# Designing a minibinder against a DUF4232 domain-containing protein

A phenylalanine in a loop marks this site on the target, a DUF4232 domain-containing protein from Mycobacteriaceae. The site is mostly loops, with a few strand residues, and the binder is a helical minibinder of 89 residues. All structures and binding effects described here come from computation, not experiment.

Target sequence: MNMWKVSLPVIAAAFLAGCASEPVPPAAESVTTPAPSSAPAGPTTAVSTPPATVTVTAPPSSVAAEPQVTGPCADTDLVVSNEPLESQGSEYRLVLKFENVTSQACTLQGYPGADIVDVDLPVVHVERRQQIAAPLLTLAPGDIATADLQASDVNRETETPCGTWGQVVVVAPNAFQQRRLDVGMPTCSALISSVT

Starting binder: GEVDFLDLFERNRRRFRRLLGERSFRELEEFARYVREENPALRRVRRDDEGIKALIEAMADYLARRYGPGYDADNWRVYQAFKRVLAAQ

Computed backbone of the complex, before any changes:
């Protein structure tokens, strides 16, 4: 029915004391990373520097107008491409590139989706490499984020050749538009990283 | 039209597990529990692509709240699995 939510993880009796000190609901834990807040405030008033002198004719460098961030990058904001396929032994690596081709900044975070596809074989879904957290990127116009896709032409569990190859199909993180790349990869042990 | 996400998930549990693999299946299962217990409005899902995307975005938002910002659900895989399961209905 519903209720025996047992649950009682009860007892800490478990070692928890030792290492646990952390975790449980850490979620809110961050909380006290005290250190931070306090120190920082050193306010950079220093910032003001650029001001006048500058000049010179020299403009402040870019004075980069702070990039207007419009939110997460949409499918149409990005062009997806790849570096040449790299190989060493039975291992293959493909660097994927996601370029913001708009005039405004947008954010990107997480793992691309990827499949390796061939007309005669079941689609091979590329698994995500296990990570604790992926960084949030802000892509100014023209910036490029990258992710690594890797795979092997040997099935290490059976110690047999994994000679099946397929075309790489990619979707940007948190997006849904697939892009077929003009590049193939073998299908075994395929993993993809988050974007950086 | 619309479909009841929870009913679809429960009637197709084994198929979702096969299509998603263990990690993504557990994430979807956790989200289904959240929908049932805390946000039942999310049960009604439009069958078109926009409805499915909205559901997947809601799942990603839930997982990010639960496991922290930057947690990345495999949205593409879950999206494709939903489309395949709906097509088989």
């Amino acid at each position: 029915m519903n209720m025996w939510k047992v649950s009682l993880p009860v007892i800490a009796a478990a070692f928890l004391a030792g290492c646990a000190s952390e975790p449980v609901p850490p979620a809110a834990e961050s909380v006290t990373t005290p250190a931070p807040s306090s120190a920082p405030a050193g306010p950079t008033t220093a910032v003001s520097t650029p001001p006048a002198t500058v000049t010179v004719t020299a403009p402040p460098s870019s004075v980069a107008a702070e990039p207007q961030v419009t939110g997460p990058c949409a499918d149409t904001d990005l062009v997806v491409s790849n570096e040449p396929l790299e190989s060493q032994g039975s291992e293959y690596r493909l660097v994927l590139k996601f370029e913001n081709v708009t005039s405004q900044a947008c954010t990107l975070q997480g793992y691309p989706g990827a499949d390796i596809v061939d007309v005669d074989l079941p689609v091979v879904h590329v698994e995500r490499r296990q990570q604790i957290a992926a960084p949030l990127l802000t892509l100014a116009p023209g910036d490029i984020a990258t992710a690594d896709l890797q795979a092997s032409d040997v099935n290490r569990e059976t110690e047999t050749p994994c000679g099946t190859w397929g075309q790489v199909v990619v979707v940007a993180p948190n997006a849904f538009q697939q892009r077929r790349l003009d590049v193939g990869m073998p299908t075994c042990s395929a993993l993809i990283s988050s974007v950086t | 039209g619309e479909v009841d996400f929870l009913d679809l998930f429960e009637r197709n549990r084994r198929r979702f597990r096969r299509l998603l693999g263990e990690r993504s299946f557990r994430e979807l299962e956790e989200f289904a529990r959240y929908v049932r217990e805390e946000n039942p409005a999310l049960r009604r899902v439009r069958r078109d692509d926009e409805g499915i995307k909205a559901l997947i975005e809601a799942m990603a938002d839930y997982l990010a709240r639960r496991y922290g910002p930057g947690y990345d659900a495999d949205n593409w895989r879950v999206y494709q699995a939903f489309k395949r399961v709906l097509a088989a209905q």

Every mutation is made in the binder. Each variant is built on, and compared with, the best design so far.

## 1. D74L + Y79H

What does D74L + Y79H do to affinity for the target? It reduces predicted affinity. In the starting binder, loop residue Asp74 hydrogen-bonds to target His125 and rests against target Arg128, while Tyr79 in helix 4 lies against target Phe176. Leucine cannot make that hydrogen bond, and histidine offers a smaller ring. Either could matter, but the variant cannot be placed reliably on the target.

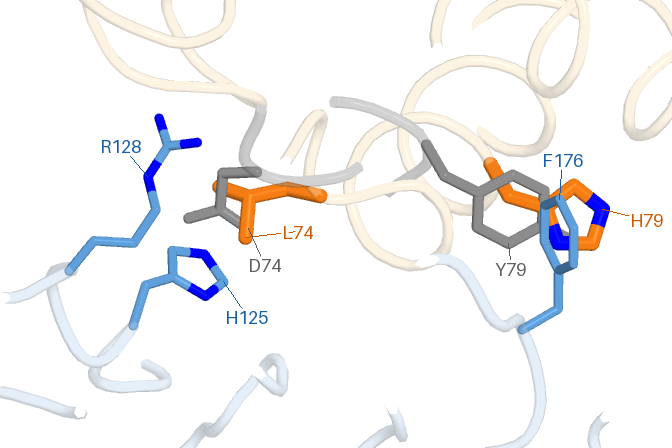
D74L + Y79H beside target His125, Arg128 and Phe176, with old side chains gray, new ones orange and target residues blue. Dashes in these pictures mark polar contacts in a single prediction; only those that persist from model to model count as bonds in the text.

## 2. D72Y + W76L

Would D72Y + W76L disrupt binding? Yes, modelled binding weakens, and the fit becomes uncertain. The binder's loop residue Asp72 touches target Gly110 and Tyr111 and hydrogen-bonds to the latter's backbone. Its Trp76, in helix 4, covers target Gly113, Val171, Phe176 and Gln178 and hydrogen-bonds to target Asp115. Tyrosine may crowd the loop, while leucine lacks tryptophan's breadth and ring NH.

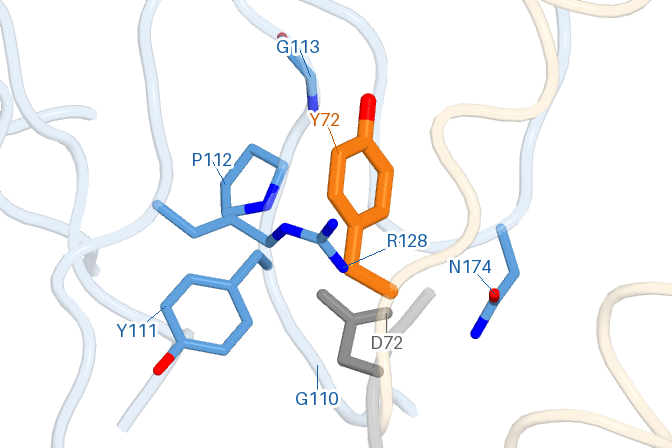
D72Y with target Gly110, Tyr111 and Arg128.

## 3. R23M + W76H

Would R23M + W76H be preferred over the best design so far? No, the starting design is predicted to bind better. Methionine removes a like-charge pairing between binder Arg23, in helix 2, and target Arg128, but histidine probably covers less surface than Trp76. No dependable complex emerges, and the two effects cannot be separated.

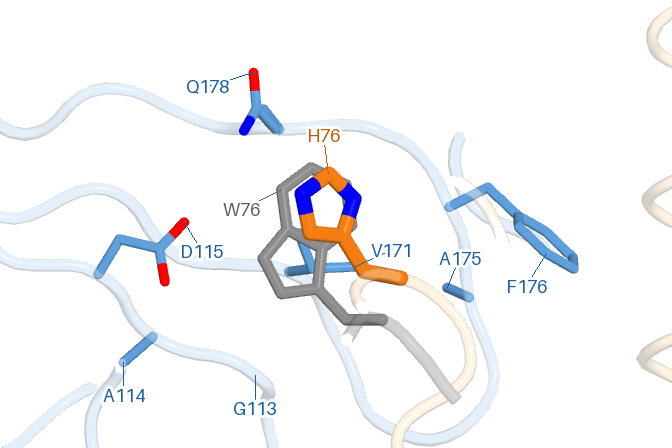
W76H with target Gly113, Asp115, Val171, Phe176 and Gln178.

## 4. S24T + E57Q

How does S24T + E57Q affect affinity? It leaves computed affinity about the same. Binder Thr24, in helix 2, hydrogen-bonds to target Arg128, which serine only grazes. In helix 3, Gln57 loses glutamate's faint contact with target Phe176. Binder Arg77 also gains a hydrogen bond to target His125, yet the added bonds bring no clear advantage, and neither mutation is kept.

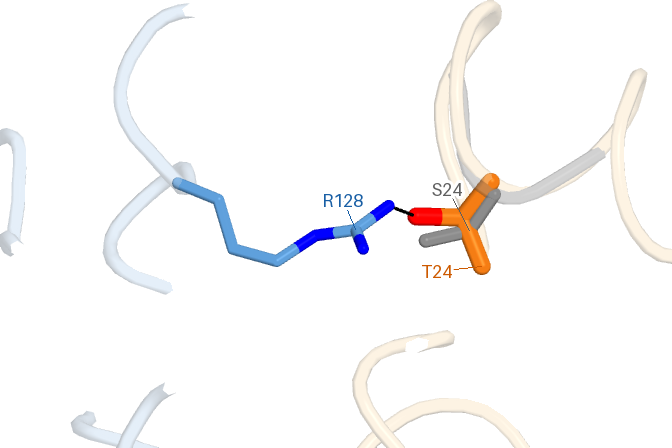
S24T beside target Arg128, with the old binder overlaid on the new pose.

## 5. E29R + A88D

Would E29R + A88D disrupt binding? No, predicted binding looks undisturbed, and the starting design stays. Neither position, in binder helices 2 and 4, holds a contact with the target before or after. Elsewhere, binder Arg77 loses its salt bridge to target Glu127, while binder Glu57 settles against target Phe176. Such shifts may offset one another.

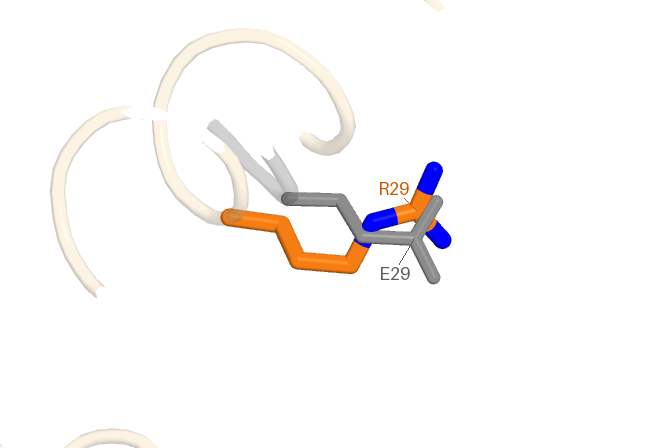
E29R, with no target residue near enough to draw.

## 6. R23L + D72E

Is R23L + D72E preferable for engaging the target? No, the starting design is expected to bind far better, and the variant's placement is unresolved. Glutamate keeps the charge of binder Asp72 but adds a methylene, which may misalign it with the backbone of target Tyr111. Binder Leu23, a nonpolar replacement near target Arg128, could also contribute.

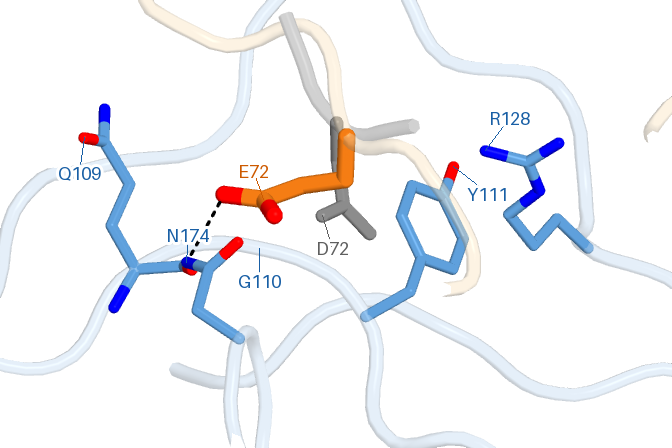
D72E with target Gly110, Tyr111 and Arg128.

## 7. R23M + S24A

What does R23M + S24A do to affinity? It lowers predicted affinity. Both helix 2 residues near target Arg128 become nonpolar, and the binder finds no convincing fit. Removing a like charge is apparently not enough in this pairing, though the contacts do not explain the decline.

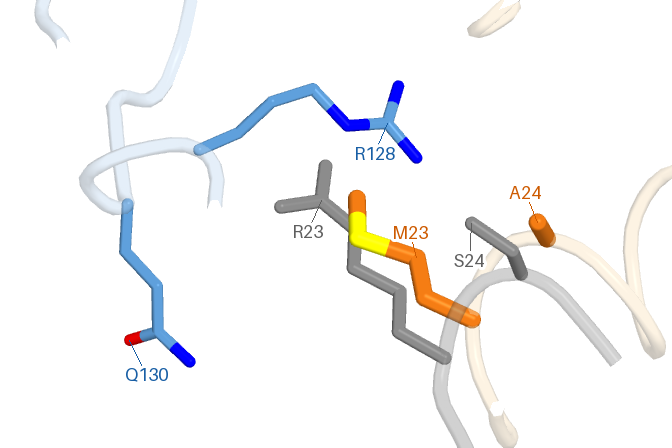
R23M + S24A with target Arg128 and Gln130.

## 8. E57W + D72E

Would E57W + D72E disrupt binding? Yes, modelled binding is severely disrupted, leaving no trustworthy arrangement. Tryptophan adds bulk where binder Glu57 skims target Phe176. A second large loss involving D72E suggests that the binder's loop needs the shorter aspartate, although that mutation is not tested alone.

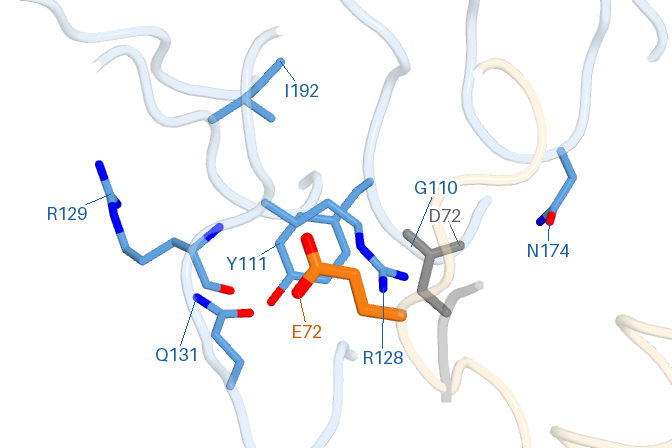
D72E near target Gly110, Tyr111 and Arg128, with the variant overlaid on the earlier design's pose.

## 9. G70P + N75L

Would G70P + N75L be preferred over the best design so far? No, neither is predicted to bind better, so the starting design stays. Pro70 in the binder's loop leans on target Gln109, and Leu75 in helix 4 trades asparagine's hydrogen bond to target Asn174 for packing. The binder shifts, and its Asp72 loses hydrogen bonds to target Tyr111 and Arg128. The new packing may compensate.

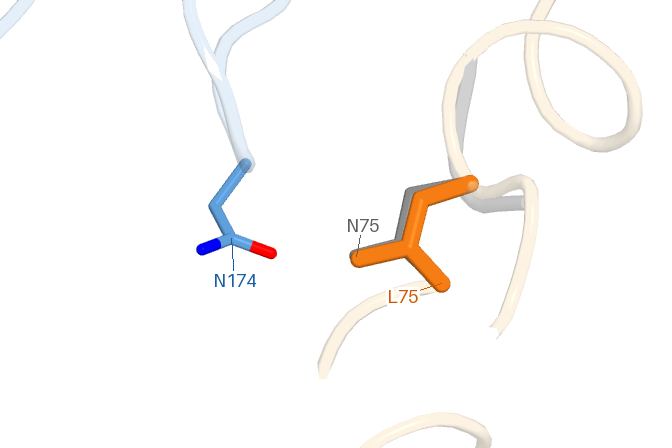
N75L beside target Asn174, with the old binder overlaid on the new pose.

## 10. K53E + A73V

How does K53E + A73V affect affinity? It raises predicted affinity, and both mutations carry forward. Binder Glu53, in helix 3, lies against target Phe176 as lysine does, while loop residue Val73 only brushes target Arg128 and Asn174. Binder Glu57 now also meets target Phe176, and binder Asn75 nestles against target Asn174, moving its hydrogen bond to that residue's backbone. The gain may come from this closer seating, but cannot be assigned to either mutation.

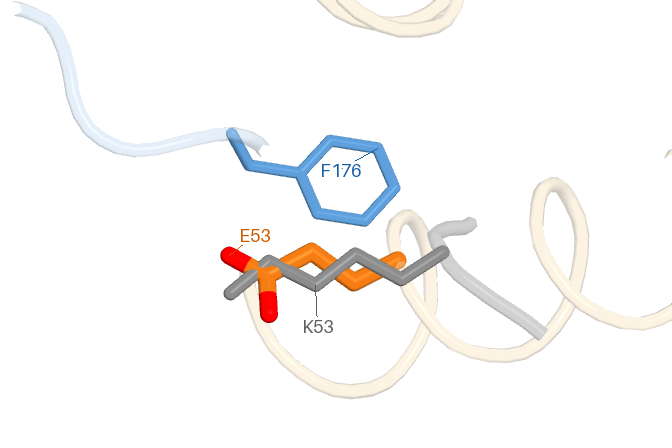
K53E beside target Phe176.

## 11. R23Y + V73M

Would R23Y + V73M disrupt binding? Yes, computed binding falls sharply. Both binder positions border target Arg128, where an aromatic ring and a longer side chain might be hard to accommodate. Without a reliable model of the complex, crowding remains a guess.

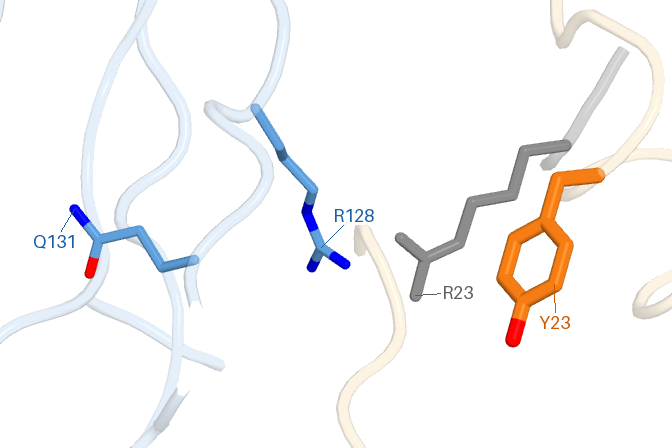
R23Y with target Arg128 and Gln131.

## 12. D72M + W76S

Is D72M + W76S preferable for engaging the target? No, the best design so far is predicted to bind far better. Methionine cannot reproduce binder Asp72's hydrogen bond to target Tyr111 or the salt bridge it now makes with target Arg128. Serine probably leaves bare the target patch around Gly113 and Val171 that binder Trp76 covers. The variant's own contacts are uncertain.

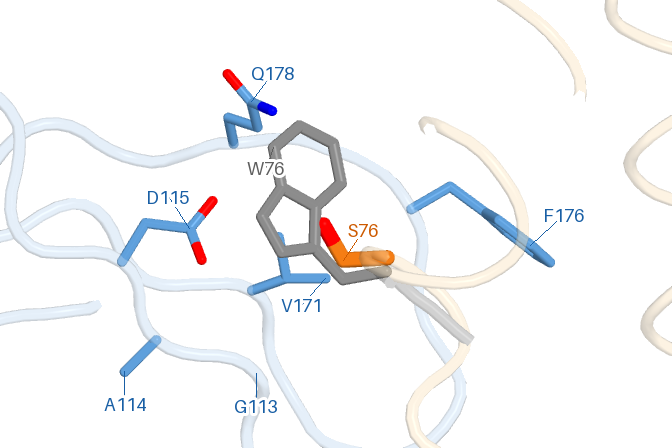
W76S with target Gly113, Asp115, Val171 and Gln178.

## 13. E53D + R77K

What does E53D + R77K do to affinity? It greatly reduces predicted affinity, and no clear fit remains. Both charges are preserved, so shape probably matters. Binder Asp53 may fall short of target Phe176. In helix 4, lysine lacks the flat guanidinium group of Arg77, a residue that rests on target His125 and pairs with target Glu127.

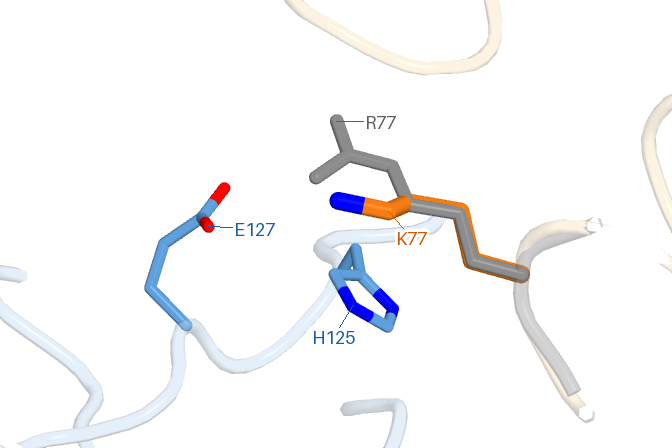
R77K near target His125 and Glu127, with the variant overlaid on the earlier design's pose.

## 14. R23E + E57R

Would R23E + E57R disrupt binding? No, it enhances predicted binding, and both mutations are kept. Binder Glu23 turns the like-charge encounter with target Arg128 into a salt bridge, which methionine, leucine and tyrosine cannot offer. Binder Arg57 maintains contact with target Phe176. The salt bridge is a plausible explanation, but the two contributions are not separated.

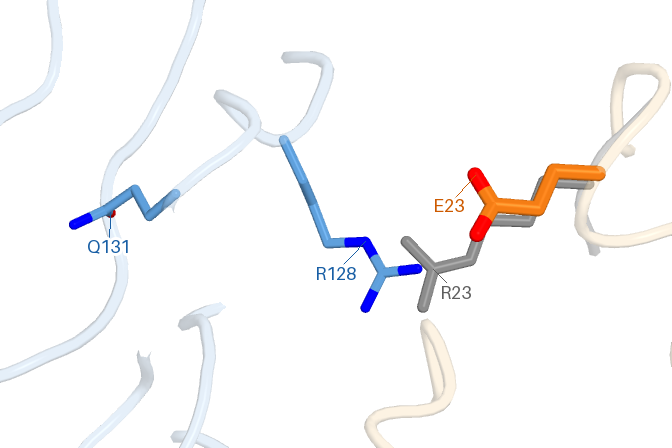
R23E with target Arg128 and Gln131.

## 15. E53D + R77K

Would E53D + R77K be preferred now that the binder carries Glu23 and Arg57? No, the best design so far is again expected to bind far better, and the variant has no settled orientation. The same contacts with target Phe176, His125 and Glu127 are at stake, and the new background apparently cannot make up for altering them.

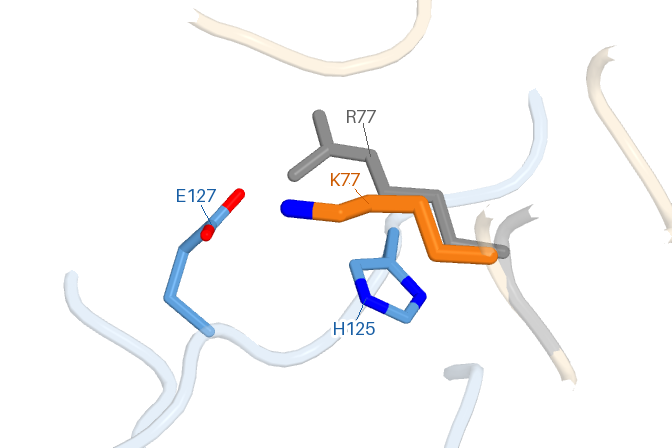
R77K with target His125 and Glu127.

## 16. E53M + D74N

How does E53M + D74N affect affinity? It lowers modelled affinity steeply and leaves the binder's position in doubt. Both mutations remove a negative charge, one beside target Phe176 and the other beside target His125 and Arg128. Asparagine can still hydrogen-bond, so this result and the earlier D74L variant hint that binder Asp74's charge matters, though each includes a second mutation.

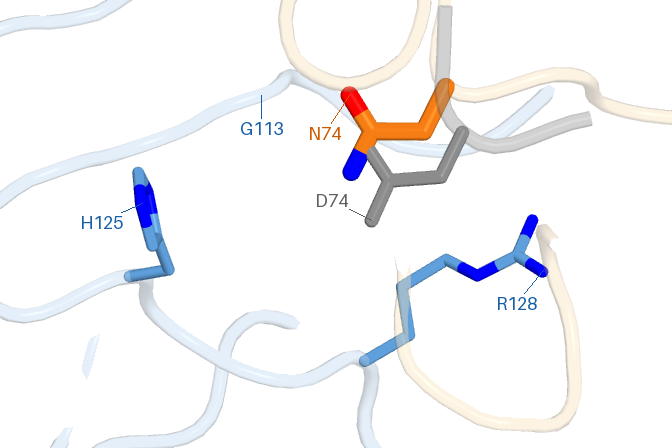
D74N with target Gly113, His125 and Arg128.

## 17. A64R + Q80R

Would A64R + Q80R disrupt binding? No, predicted binding improves, and both mutations are kept. In binder helix 3, Arg64 hydrogen-bonds to target Asn174, where alanine makes no lasting contact. In helix 4, Gln80 only grazes target Asp115, whereas Arg80 lies against it, forms a salt bridge with it and hydrogen-bonds to target His125. Arginine's length seems to bring these polar partners within reach, though either mutation could dominate.

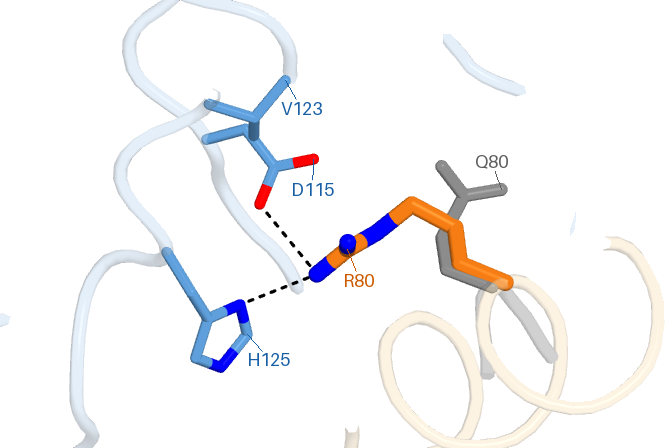
Q80R with target Asp115, Val123 and His125.

## What this target wants from a binder

The best design overall is variant 17, which carries R23E + K53E + E57R + A64R + A73V + Q80R. It is predicted to bind far better than the starting design, with a confidently modelled interface.

Final binder: GEVDFLDLFERNRRRFRRLLGEESFRELEEFARYVREENPALRRVRRDDEGIEALIRAMADYLRRRYGPGYDVDNWRVYRAFKRVLAAQ

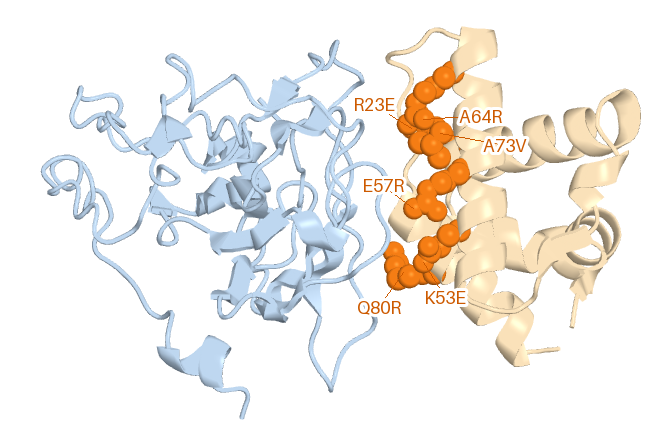
The final complex, with the target pale blue, the binder pale orange and side chains that differ from the start shown as orange spheres.

The predictions favor a core built from the binder's loop and helix 4. Short acidic side chains suit the loop, with Asp72 facing target Tyr111 and Arg128, and Asp74 facing target His125. Binder Trp76 supplies a broad ring over target Gly113, Val171 and Gln178, plus a hydrogen bond to target Asp115. Binder Arg77 spans target His125 and Glu127.

Around that core, they favor complementary charges, with binder Glu23 opposite target Arg128 and binder Arg80 opposite target Asp115. Target Phe176 is surrounded by binder Glu53, Ile56, Arg57, Asn75 and Tyr79, so long charged side chains can provide packing alongside nonpolar ones. Binder Arg64 and Asn75 offer hydrogen bonds to target Asn174.

The predictions disfavor variants that shrink binder Trp76, enlarge Asp72, neutralize Asp74 or put a hydrophobic residue at position 23. Even the charge-preserving pair E53D + R77K fares poorly. Because the mutations come in pairs, each single-position preference remains an inference, but together they suggest matching side-chain length and shape as carefully as charge.